# Substitutions in a minibinder against peptidyl-prolyl cis-trans isomerase

The target is a peptidyl-prolyl cis-trans isomerase.

Target sequence: MAVIMLENGGQIRIEFFPEDAPRTVENFVTLAKKGFYDGLTFHRVVPDFVVQGGDPKGNGTGGPGHTIKAEFNPRQHARGTVAMARSQHPDSAGSQFYITYGPQPHLDGHYTVFGQVVAGMDHVDRIKPGDRMKSVAIVEE

Starting binder sequence: MKKKTKKETIKNVKDEIKEAEKLAGDNLMRSYALKRILDALDENIVSKEEKEEIWKNLKEITDDKELFKKILKYLKRLLKEVEKQ

Predicted complex (target, then binder):
Amino acid sequence: MAVIMLENGGQIRIEFFPEDAPRTVENFVTLAKKGFYDGLTFHRVVPDFVVQGGDPKGNGTGGPGHTIKAEFNPRQHARGTVAMARSQHPDSAGSQFYITYGPQPHLDGHYTVFGQVVAGMDHVDRIKPGDRMKSVAIVEE
Amino acid sequence: MKKKTKKETIKNVKDEIKEAEKLAGDNLMRSYALKRILDALDENIVSKEEKEEIWKNLKEITDDKELFKKILKYLKRLLKEVEKQ
Repeated sequence: MAVIMLENGGQIRIEFFPEDAPRTVENFVTLAKKGFYDGLTFHRVVPDFVVQGGDPKGNGTGGPGHTIKAEFNPRQHARGTVAMARSQHPDSAGSQFYITYGPQPHLDGHYTVFGQVVAGMDHVDRIKPGDRMKSVAIVEE
Repeated sequence: MKKKTKKETIKNVKDEIKEAEKLAGDNLMRSYALKRILDALDENIVSKEEKEEIWKNLKEITDDKELFKKILKYLKRLLKEVEKQ
């Protein structure tokens, strides 16, 4: 489980799907444990669609210096789905991720779903562009 | 659900195409833009079959910026044709 501590004090709790996206979960956990996400922003908020963050450049062009292969799986996008952002190449995900506000069936099967918000979706709903993750902790359930 | 008039559909699709052209985005934003256009489209502009074909190929269209631009240009041309009627 991940806990995103927002700079404003809100917490977002994310359950992982390691059976569906093992390498994607490992990548996120590794980056979080290194403090990679600490101080990074949610740089893009699109109402009724997604909030996106985890870019060290804060503008959608950055990453962690490596990419991971896509792990497309049968999980559908629903409210609080956590998935990897990517460029045109399916194997271009790095560190950027998004959280959907609700169902987005046009994304199903085309992005790696690796987690689900299980608490703090009200905090996700209030994220504004530029809001920062104070930290991302990895905790055992 | 109430059906949209031809005039309402043309206005809605024009608005969504304008927004799509502003999105100097990645494939995620192109998918958002195309989905909004498809939601606005009806049989006043394109056949049900044509709409379904675009939807079926949504991944390919949104992953290819040039193909995305071609689809927008095609829809703009159709809107102009329908307006002349």

All structures and binding changes described here are computational predictions, not experimental observations.

## 1. D63Q

The prediction for D63Q places it below the starting design. Binder D63, in helix 3, forms a salt bridge with target R86, which neutral glutamine cannot reproduce. The variant has no reliably modelled binding position, so it is unclear whether the lost charge is responsible. D63 is retained.

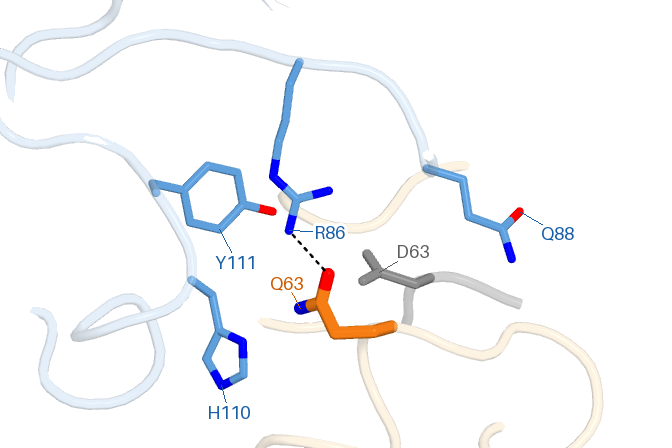
D63Q near target R86, Q88, H110 and Y111, with the old side chain in gray, the new one in orange and target residues in blue. Each close-up shows one of several predicted models, with close polar atoms joined by dashes; the discussion ignores those that don't recur across predictions.

## 2. S31V and T62L

With S31V and T62L together, predicted binding to the target gets better. Binder S31, in helix 2, only grazes the target, whereas valine packs against target H106 and L107. In helix 3, binder T62 has no consistent contact, whereas leucine rests on target H110.

Elsewhere, binder N27 and K59 lose their packing against target S87 and H110 respectively, and binder D63 loses its salt bridge. The new nonpolar contacts plausibly outweigh these losses, although neither substitution can be credited alone. Both are carried forward.

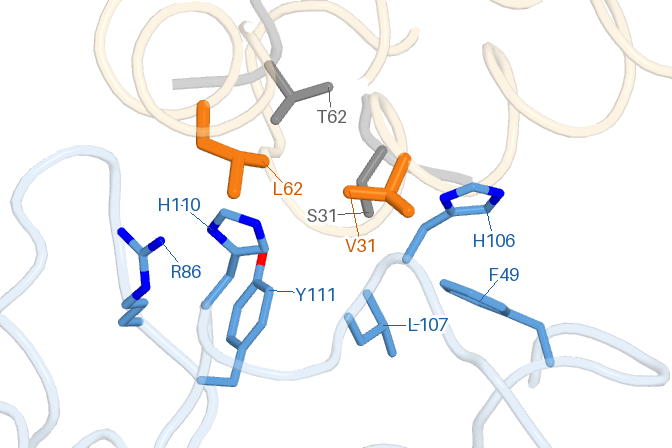
S31V and T62L with target residues including H106, L107 and H110.

## 3. L28D and D63H

It would seem that L28D with D63H leaves predicted affinity far lower than in the best design so far. Binder L28, in helix 2, sits among target F49, Y98, L107 and Y111, and its backbone hydrogen-bonds to Y111. Binder D63 at this stage makes a backbone hydrogen bond to target Q88.

The variant cannot be placed on the target with confidence. Burying a charged aspartate among aromatic and aliphatic side chains is probably costly, but the histidine may also contribute. Neither is kept.

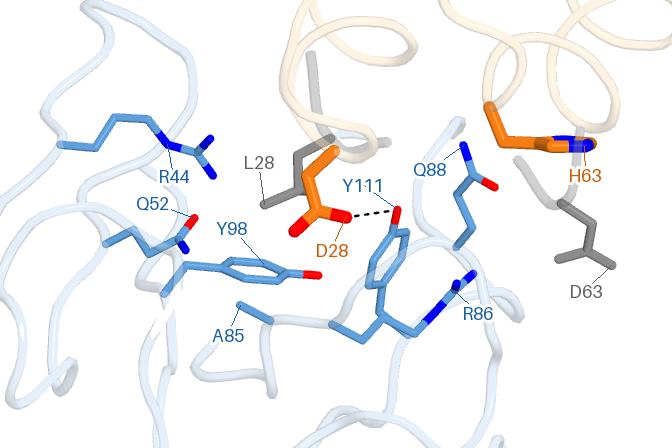
L28D and D63H with target residues including R86, Q88, Y98 and Y111.

## 4. L28T

The L28T variant, set against the best design so far, is predicted to be a far weaker binder. Its bound arrangement is uncertain. Threonine is shorter and more polar than leucine and probably cannot fill the hydrophobic pocket formed by target F49, Y98, L107 and Y111. Binder L28 stays.

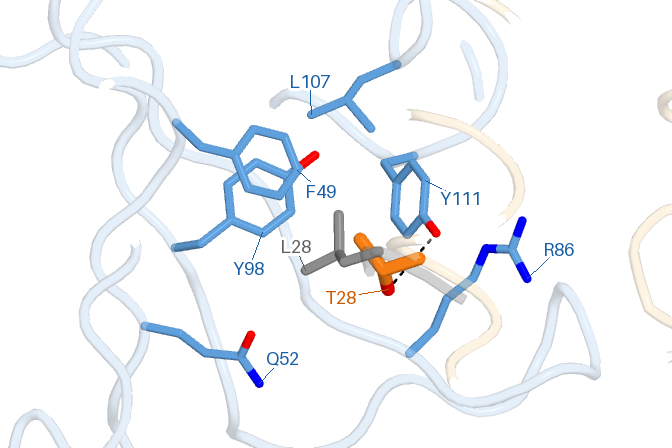
L28T with target residues including F49, Y98, L107 and Y111.

## 5. D26Q and L58S

Judged against the best design so far, D26Q with L58S confers greatly diminished binding in the model. Binder D26, in a loop, exchanges its salt bridge with target R44 for a hydrogen bond. Binder L58, in helix 3, packs against target H106 and H110, while serine holds neither.

Binder L62 also loses target H110. New contacts from binder W55, K59 and D63 to target H106, H110 and R86 respectively do not appear to compensate. The lost charge, the lost packing or both could be responsible, and the pair is discarded.

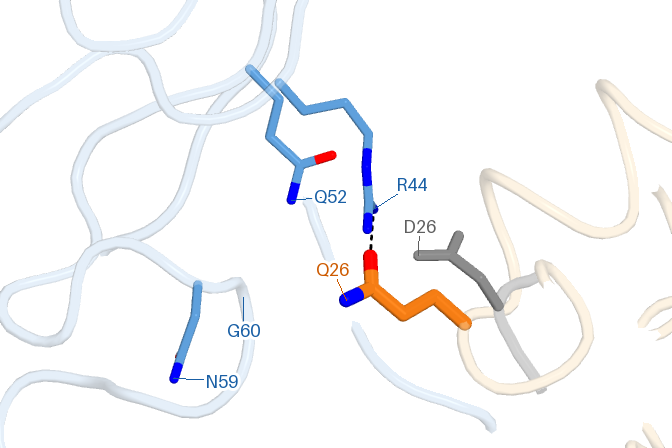
D26Q with target R44, Q52, N59 and G60.

## 6. N27P

Predicted binding strength for the N27P variant seems higher than for the best design so far. Binder N27 hydrogen-bonds to target Y111 and to the backbone of target R86 and S87. Proline instead packs against target S87 and Q88, and binder K65 gains a backbone hydrogen bond to Q88.

Position 27 begins helix 2, where proline is generally well tolerated, so its rigid ring may steady the helix start as well as supply a contact surface. N27P is carried forward.

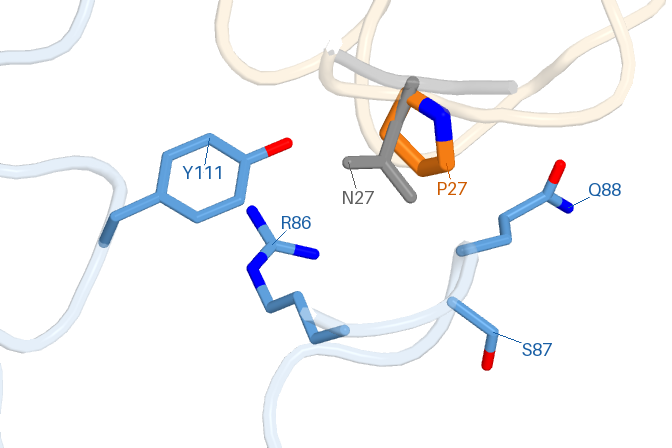
N27P with target R86, S87, Q88 and Y111.

## 7. W55Y

The calculation places W55Y far below the best design so far. Binder W55, in helix 3, lies against target H106, as does the tyrosine, but binder K65 loses its backbone hydrogen bond to target Q88. The smaller ring may cover the histidine less well, although the contacts do not fully explain so large a drop. W55 is retained.

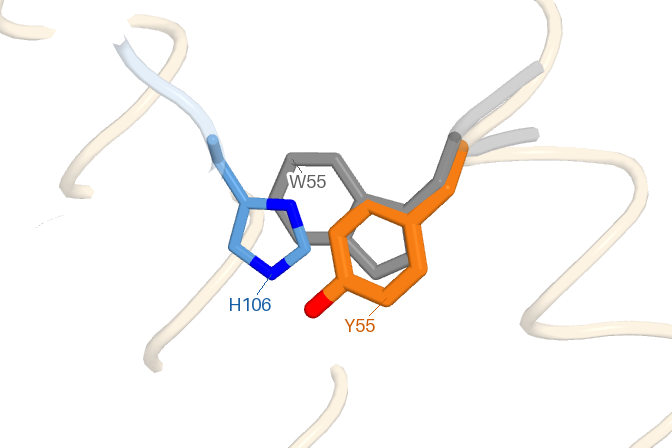
W55Y with target H106.

## 8. L58Y

When it comes to L58Y, modelled binding gets much worse. Binder L58 reaches both target H106 and H110, whereas tyrosine reaches only H106. Binder V31 packs against target H106 but loses L107, and binder W55 and K65 lose their contacts with target H106 and Q88 respectively. These scattered changes suggest that the bulky ring disturbs the fit of its neighbours. L58 stays.

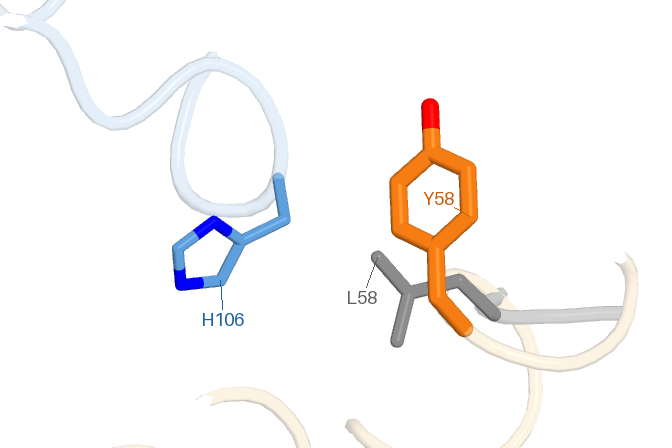
L58Y with target H106, with the old binder laid onto the new pose.

## 9. D63G

D63G would seem to leave computed affinity for the target higher. The hydrogen bond from binder position 63 to target Q88 uses the backbone and survives removal of the side chain, while binder R30 gains packing against Q88.

The aspartate's salt bridge is already absent from the best design so far, so there may be little to lose, and glycine may let the end of helix 3 settle more comfortably. D63G is carried forward.

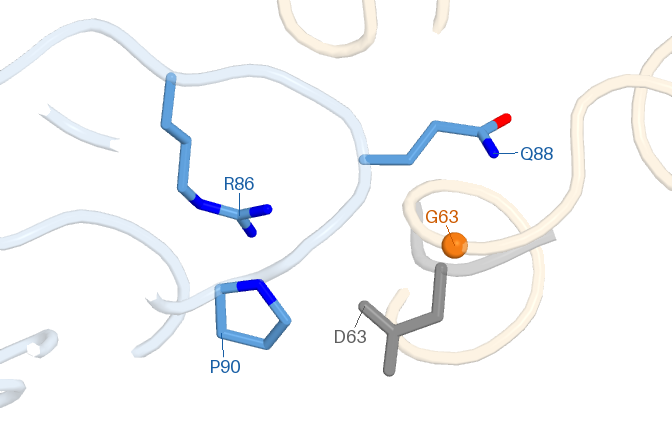
D63G with target R86, Q88 and P90.

## 10. L58F and D64I

Set against the best design so far, the variant with L58F and D64I is expected to be a much weaker binder. Phenylalanine at binder position 58 keeps none of leucine's packing against target H106 and H110. Binder loop position 64 only brushes target Q88 with either side chain.

Binder V31 gains a contact with target F49, but binder P27 and R30 lose their hold on target Q88. A poor aromatic fit would agree with L58Y, though this variant cannot separate the two substitutions. Both are dropped.

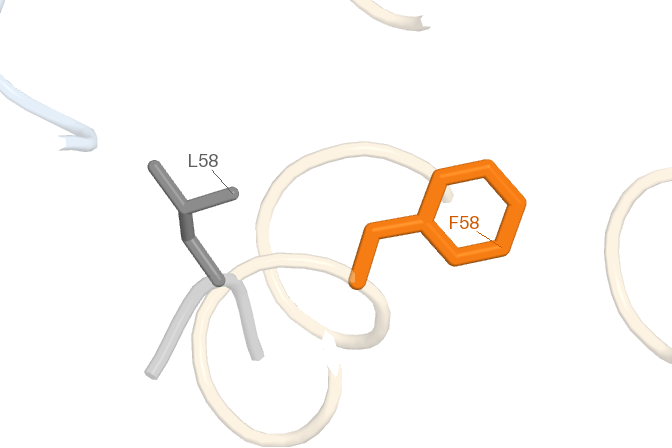
L58F, with the old binder laid onto the new pose and no target residue close enough to be drawn.

## 11. R30A

Judged against the best design so far, R30A confers diminished predicted binding. Binder R30, in helix 2, both packs against and hydrogen-bonds to target Q88, and alanine does neither. The backbone hydrogen bonds from binder G63 and K65 to Q88 also disappear, while binder K35 gains packing against target H106. The long arginine side chain therefore seems to support a wider network around Q88, and it is retained.

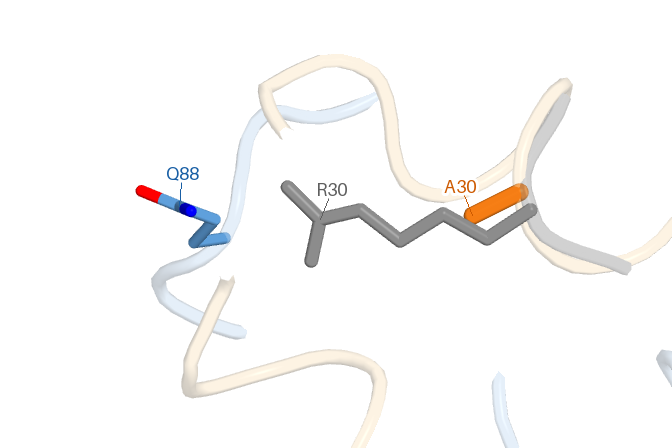
R30A with target Q88.

## 12. L28Y

Modelled binding strength for the L28Y variant seems far lower than for the best design so far. No dependable complex emerges, so the new contacts are unknown. Tyrosine is probably too large, and its hydroxyl too polar, for the space that binder L28 fills among target F49, Y98, L107 and Y111. L28 stays.

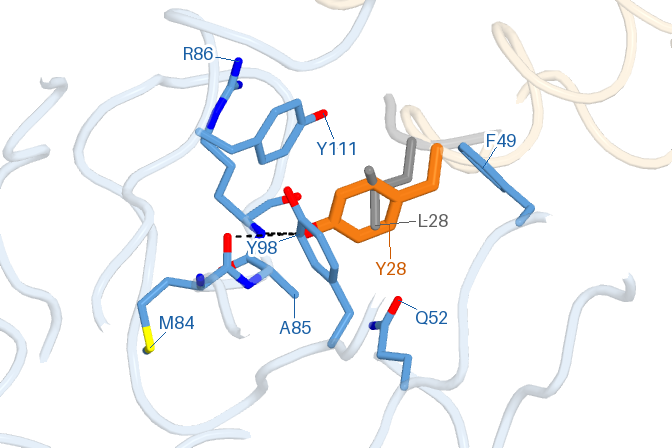
L28Y with target residues including F49, M84, Y98 and Y111.

## 13. D64I

The prediction for D64I alone puts it far below the best design so far. Binder D64 has only a marginal contact with target Q88, and the variant's placement is uncertain, so the contacts do not explain the result. Aspartate may help shape the loop between helices 3 and 4, whose flanking residues both hydrogen-bond to Q88. The loss in variant 10 thus need not come from L58F alone. D64 is retained.

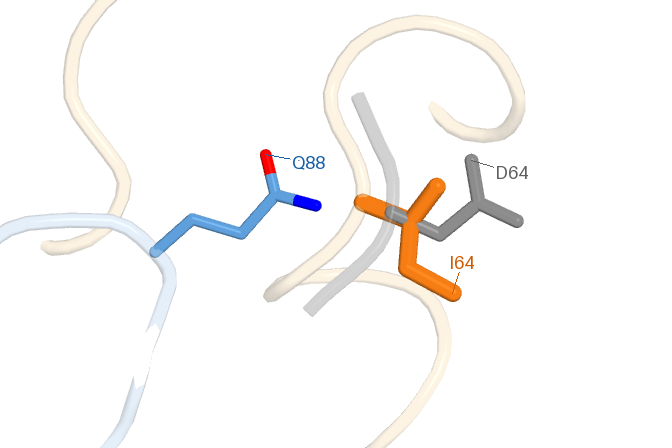
D64I with target Q88.

## 14. W55F

With W55F, predicted binding gets much worse. Phenylalanine still packs against target H106, but binder L58 loses target H110 and binder R30 loses both interactions with target Q88. Binder L62 gains a contact with target Y111. Together with W55Y, this suggests that the larger tryptophan ring helps seat the binder in a way that a single ring cannot. W55 stays.

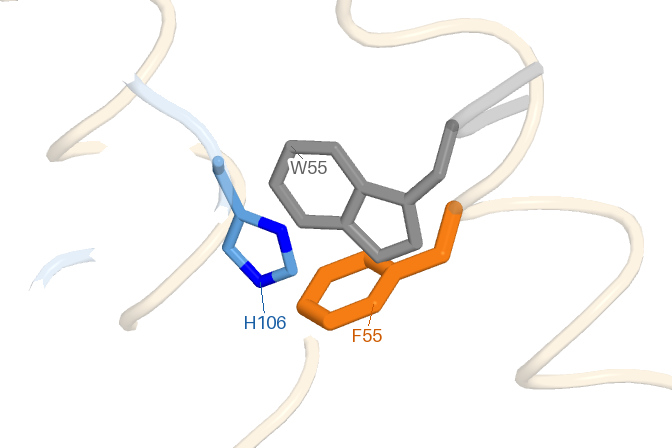
W55F with target H106.

## 15. L23Y

It would seem that L23Y leaves predicted affinity about where it was. Binder position 23, in helix 1, makes no lasting contact with the target as either leucine or tyrosine, which probably explains the tolerance. The substitution is not carried forward.

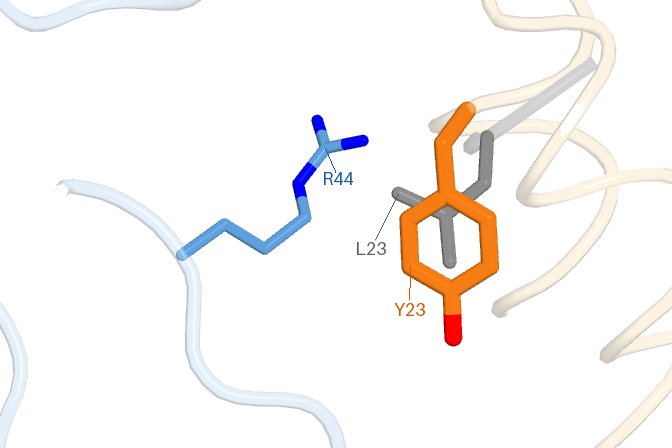
L23Y with target R44.

## 16. L58E and K65I

The variant with L58E and K65I is modelled as a far weaker binder than the best design so far. Glutamate at binder position 58 replaces packing against target H106 and H110 with a hydrogen bond to H106. In helix 4, binder position 65 loses its backbone hydrogen bond to target Q88 and only skims that residue. Either loss could matter, and neither substitution is kept.

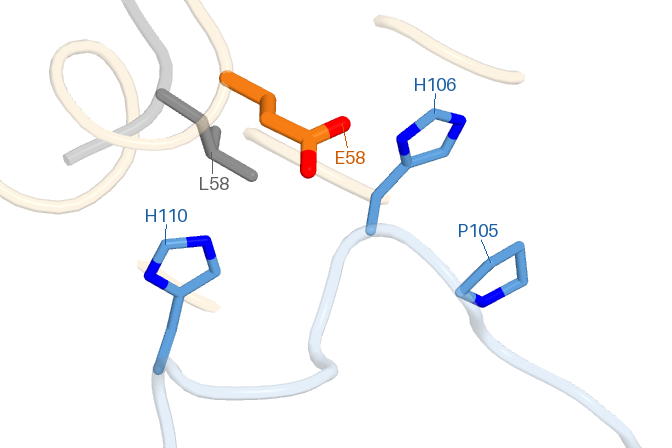
L58E with target P105, H106 and H110.

## 17. L28K and K59H

Judged against the best design so far, L28K with K59H confers sharply diminished computed binding. The model finds no trustworthy position for this variant. Binder K59, in helix 3, has only a glancing contact with target H110, whereas binder L28 occupies the target's hydrophobic pocket. A charge in that pocket is the likelier cause, though K59H is not tested alone. Both are discarded.

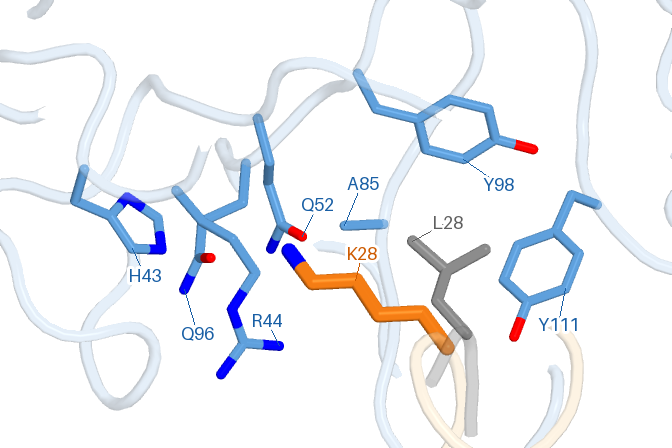
L28K with target residues including R44, Q52, Y98 and Y111, with the variant laid onto the earlier design's pose.

## 18. M29R

Expected binding strength for the M29R variant is far lower than for the best design so far. Binder M29, in helix 2, packs against target R44 and V46, while the variant yields no reliable bound structure. Arginine would put a positive charge beside R44 and the nonpolar V46, a plausible mismatch with both. M29 is retained.

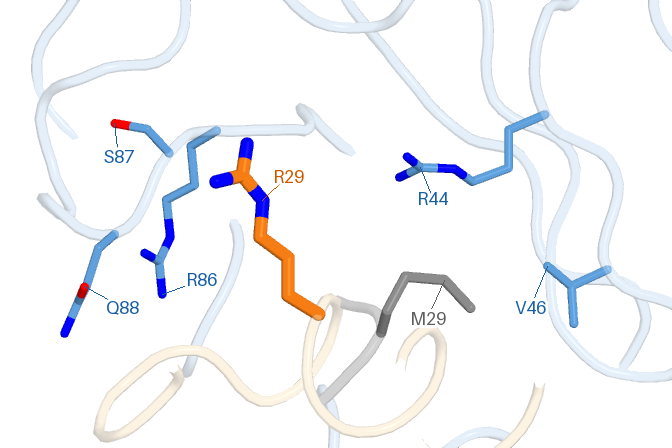
M29R with target residues including R44, V46 and R86.

## 19. W55Q

The calculation places W55Q far below the best design so far. Glutamine removes the aromatic surface that binder W55 presents to target H106, and the variant's binding position is unresolved. The result fits the inference that this site needs a broad ring. W55 stays.

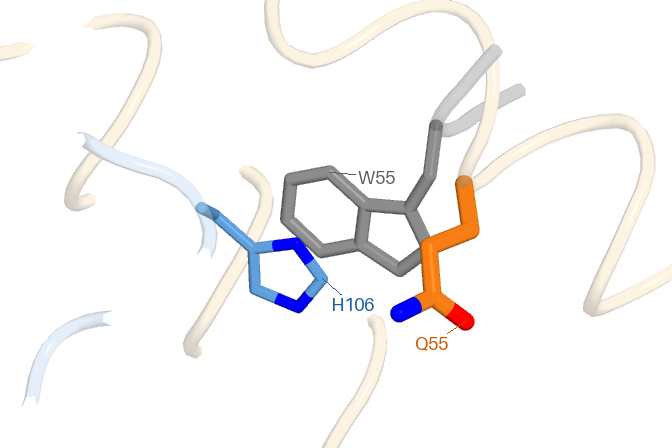
W55Q with target H106, with the variant laid onto the earlier design's pose.

## The final design and what the predictions favor

The best design overall carries N27P, S31V, T62L and D63G. It is predicted to bind far better than the starting design, and its interface is modelled with confidence.

Final binder sequence: MKKKTKKETIKNVKDEIKEAEKLAGDPLMRVYALKRILDALDENIVSKEEKEEIWKNLKEILGDKELFKKILKYLKRLLKEVEKQ

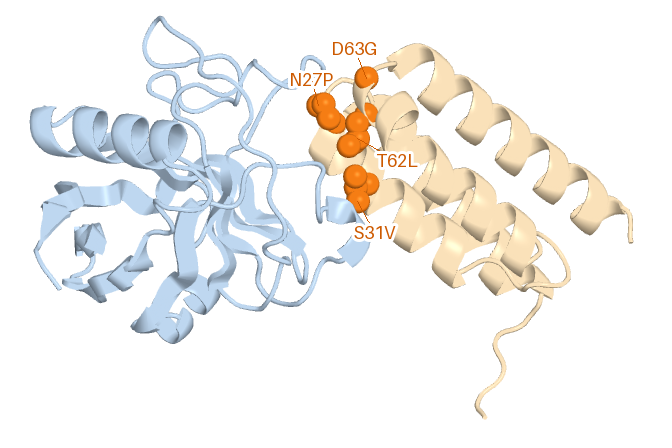
The whole final complex, with the target in pale blue, the binder in pale orange and the side chains that differ from the start as orange spheres.

The predictions favor a largely nonpolar interface on binder helices 2 and 3. Leucine at binder position 28 fits among target F49, Y98, L107 and Y111. Beside it, binder M29 covers target R44 and V46, and binder Y32, which is never varied, covers target V46 and F49. A second patch, target H106, L107 and H110, favors tryptophan at binder position 55 and aliphatic side chains at 31, 58 and 62, with the benefit at 31 and 62 shown only as a pair.

Around target S87 and Q88, the predictions favor proline at binder position 27, arginine at 30 and glycine at 63, with backbone hydrogen bonds from 63 and 65. They also favor aspartate over isoleucine at binder position 64, despite its minimal contact. Binder D26 pairs with target R44, although the value of that charge is not isolated.

The changes to avoid in the binder, according to the predictions, are charged, polar or bulkier replacements for L28, arginine at 29, truncation of R30, smaller side chains at 55, and aromatic or probably polar side chains at 58.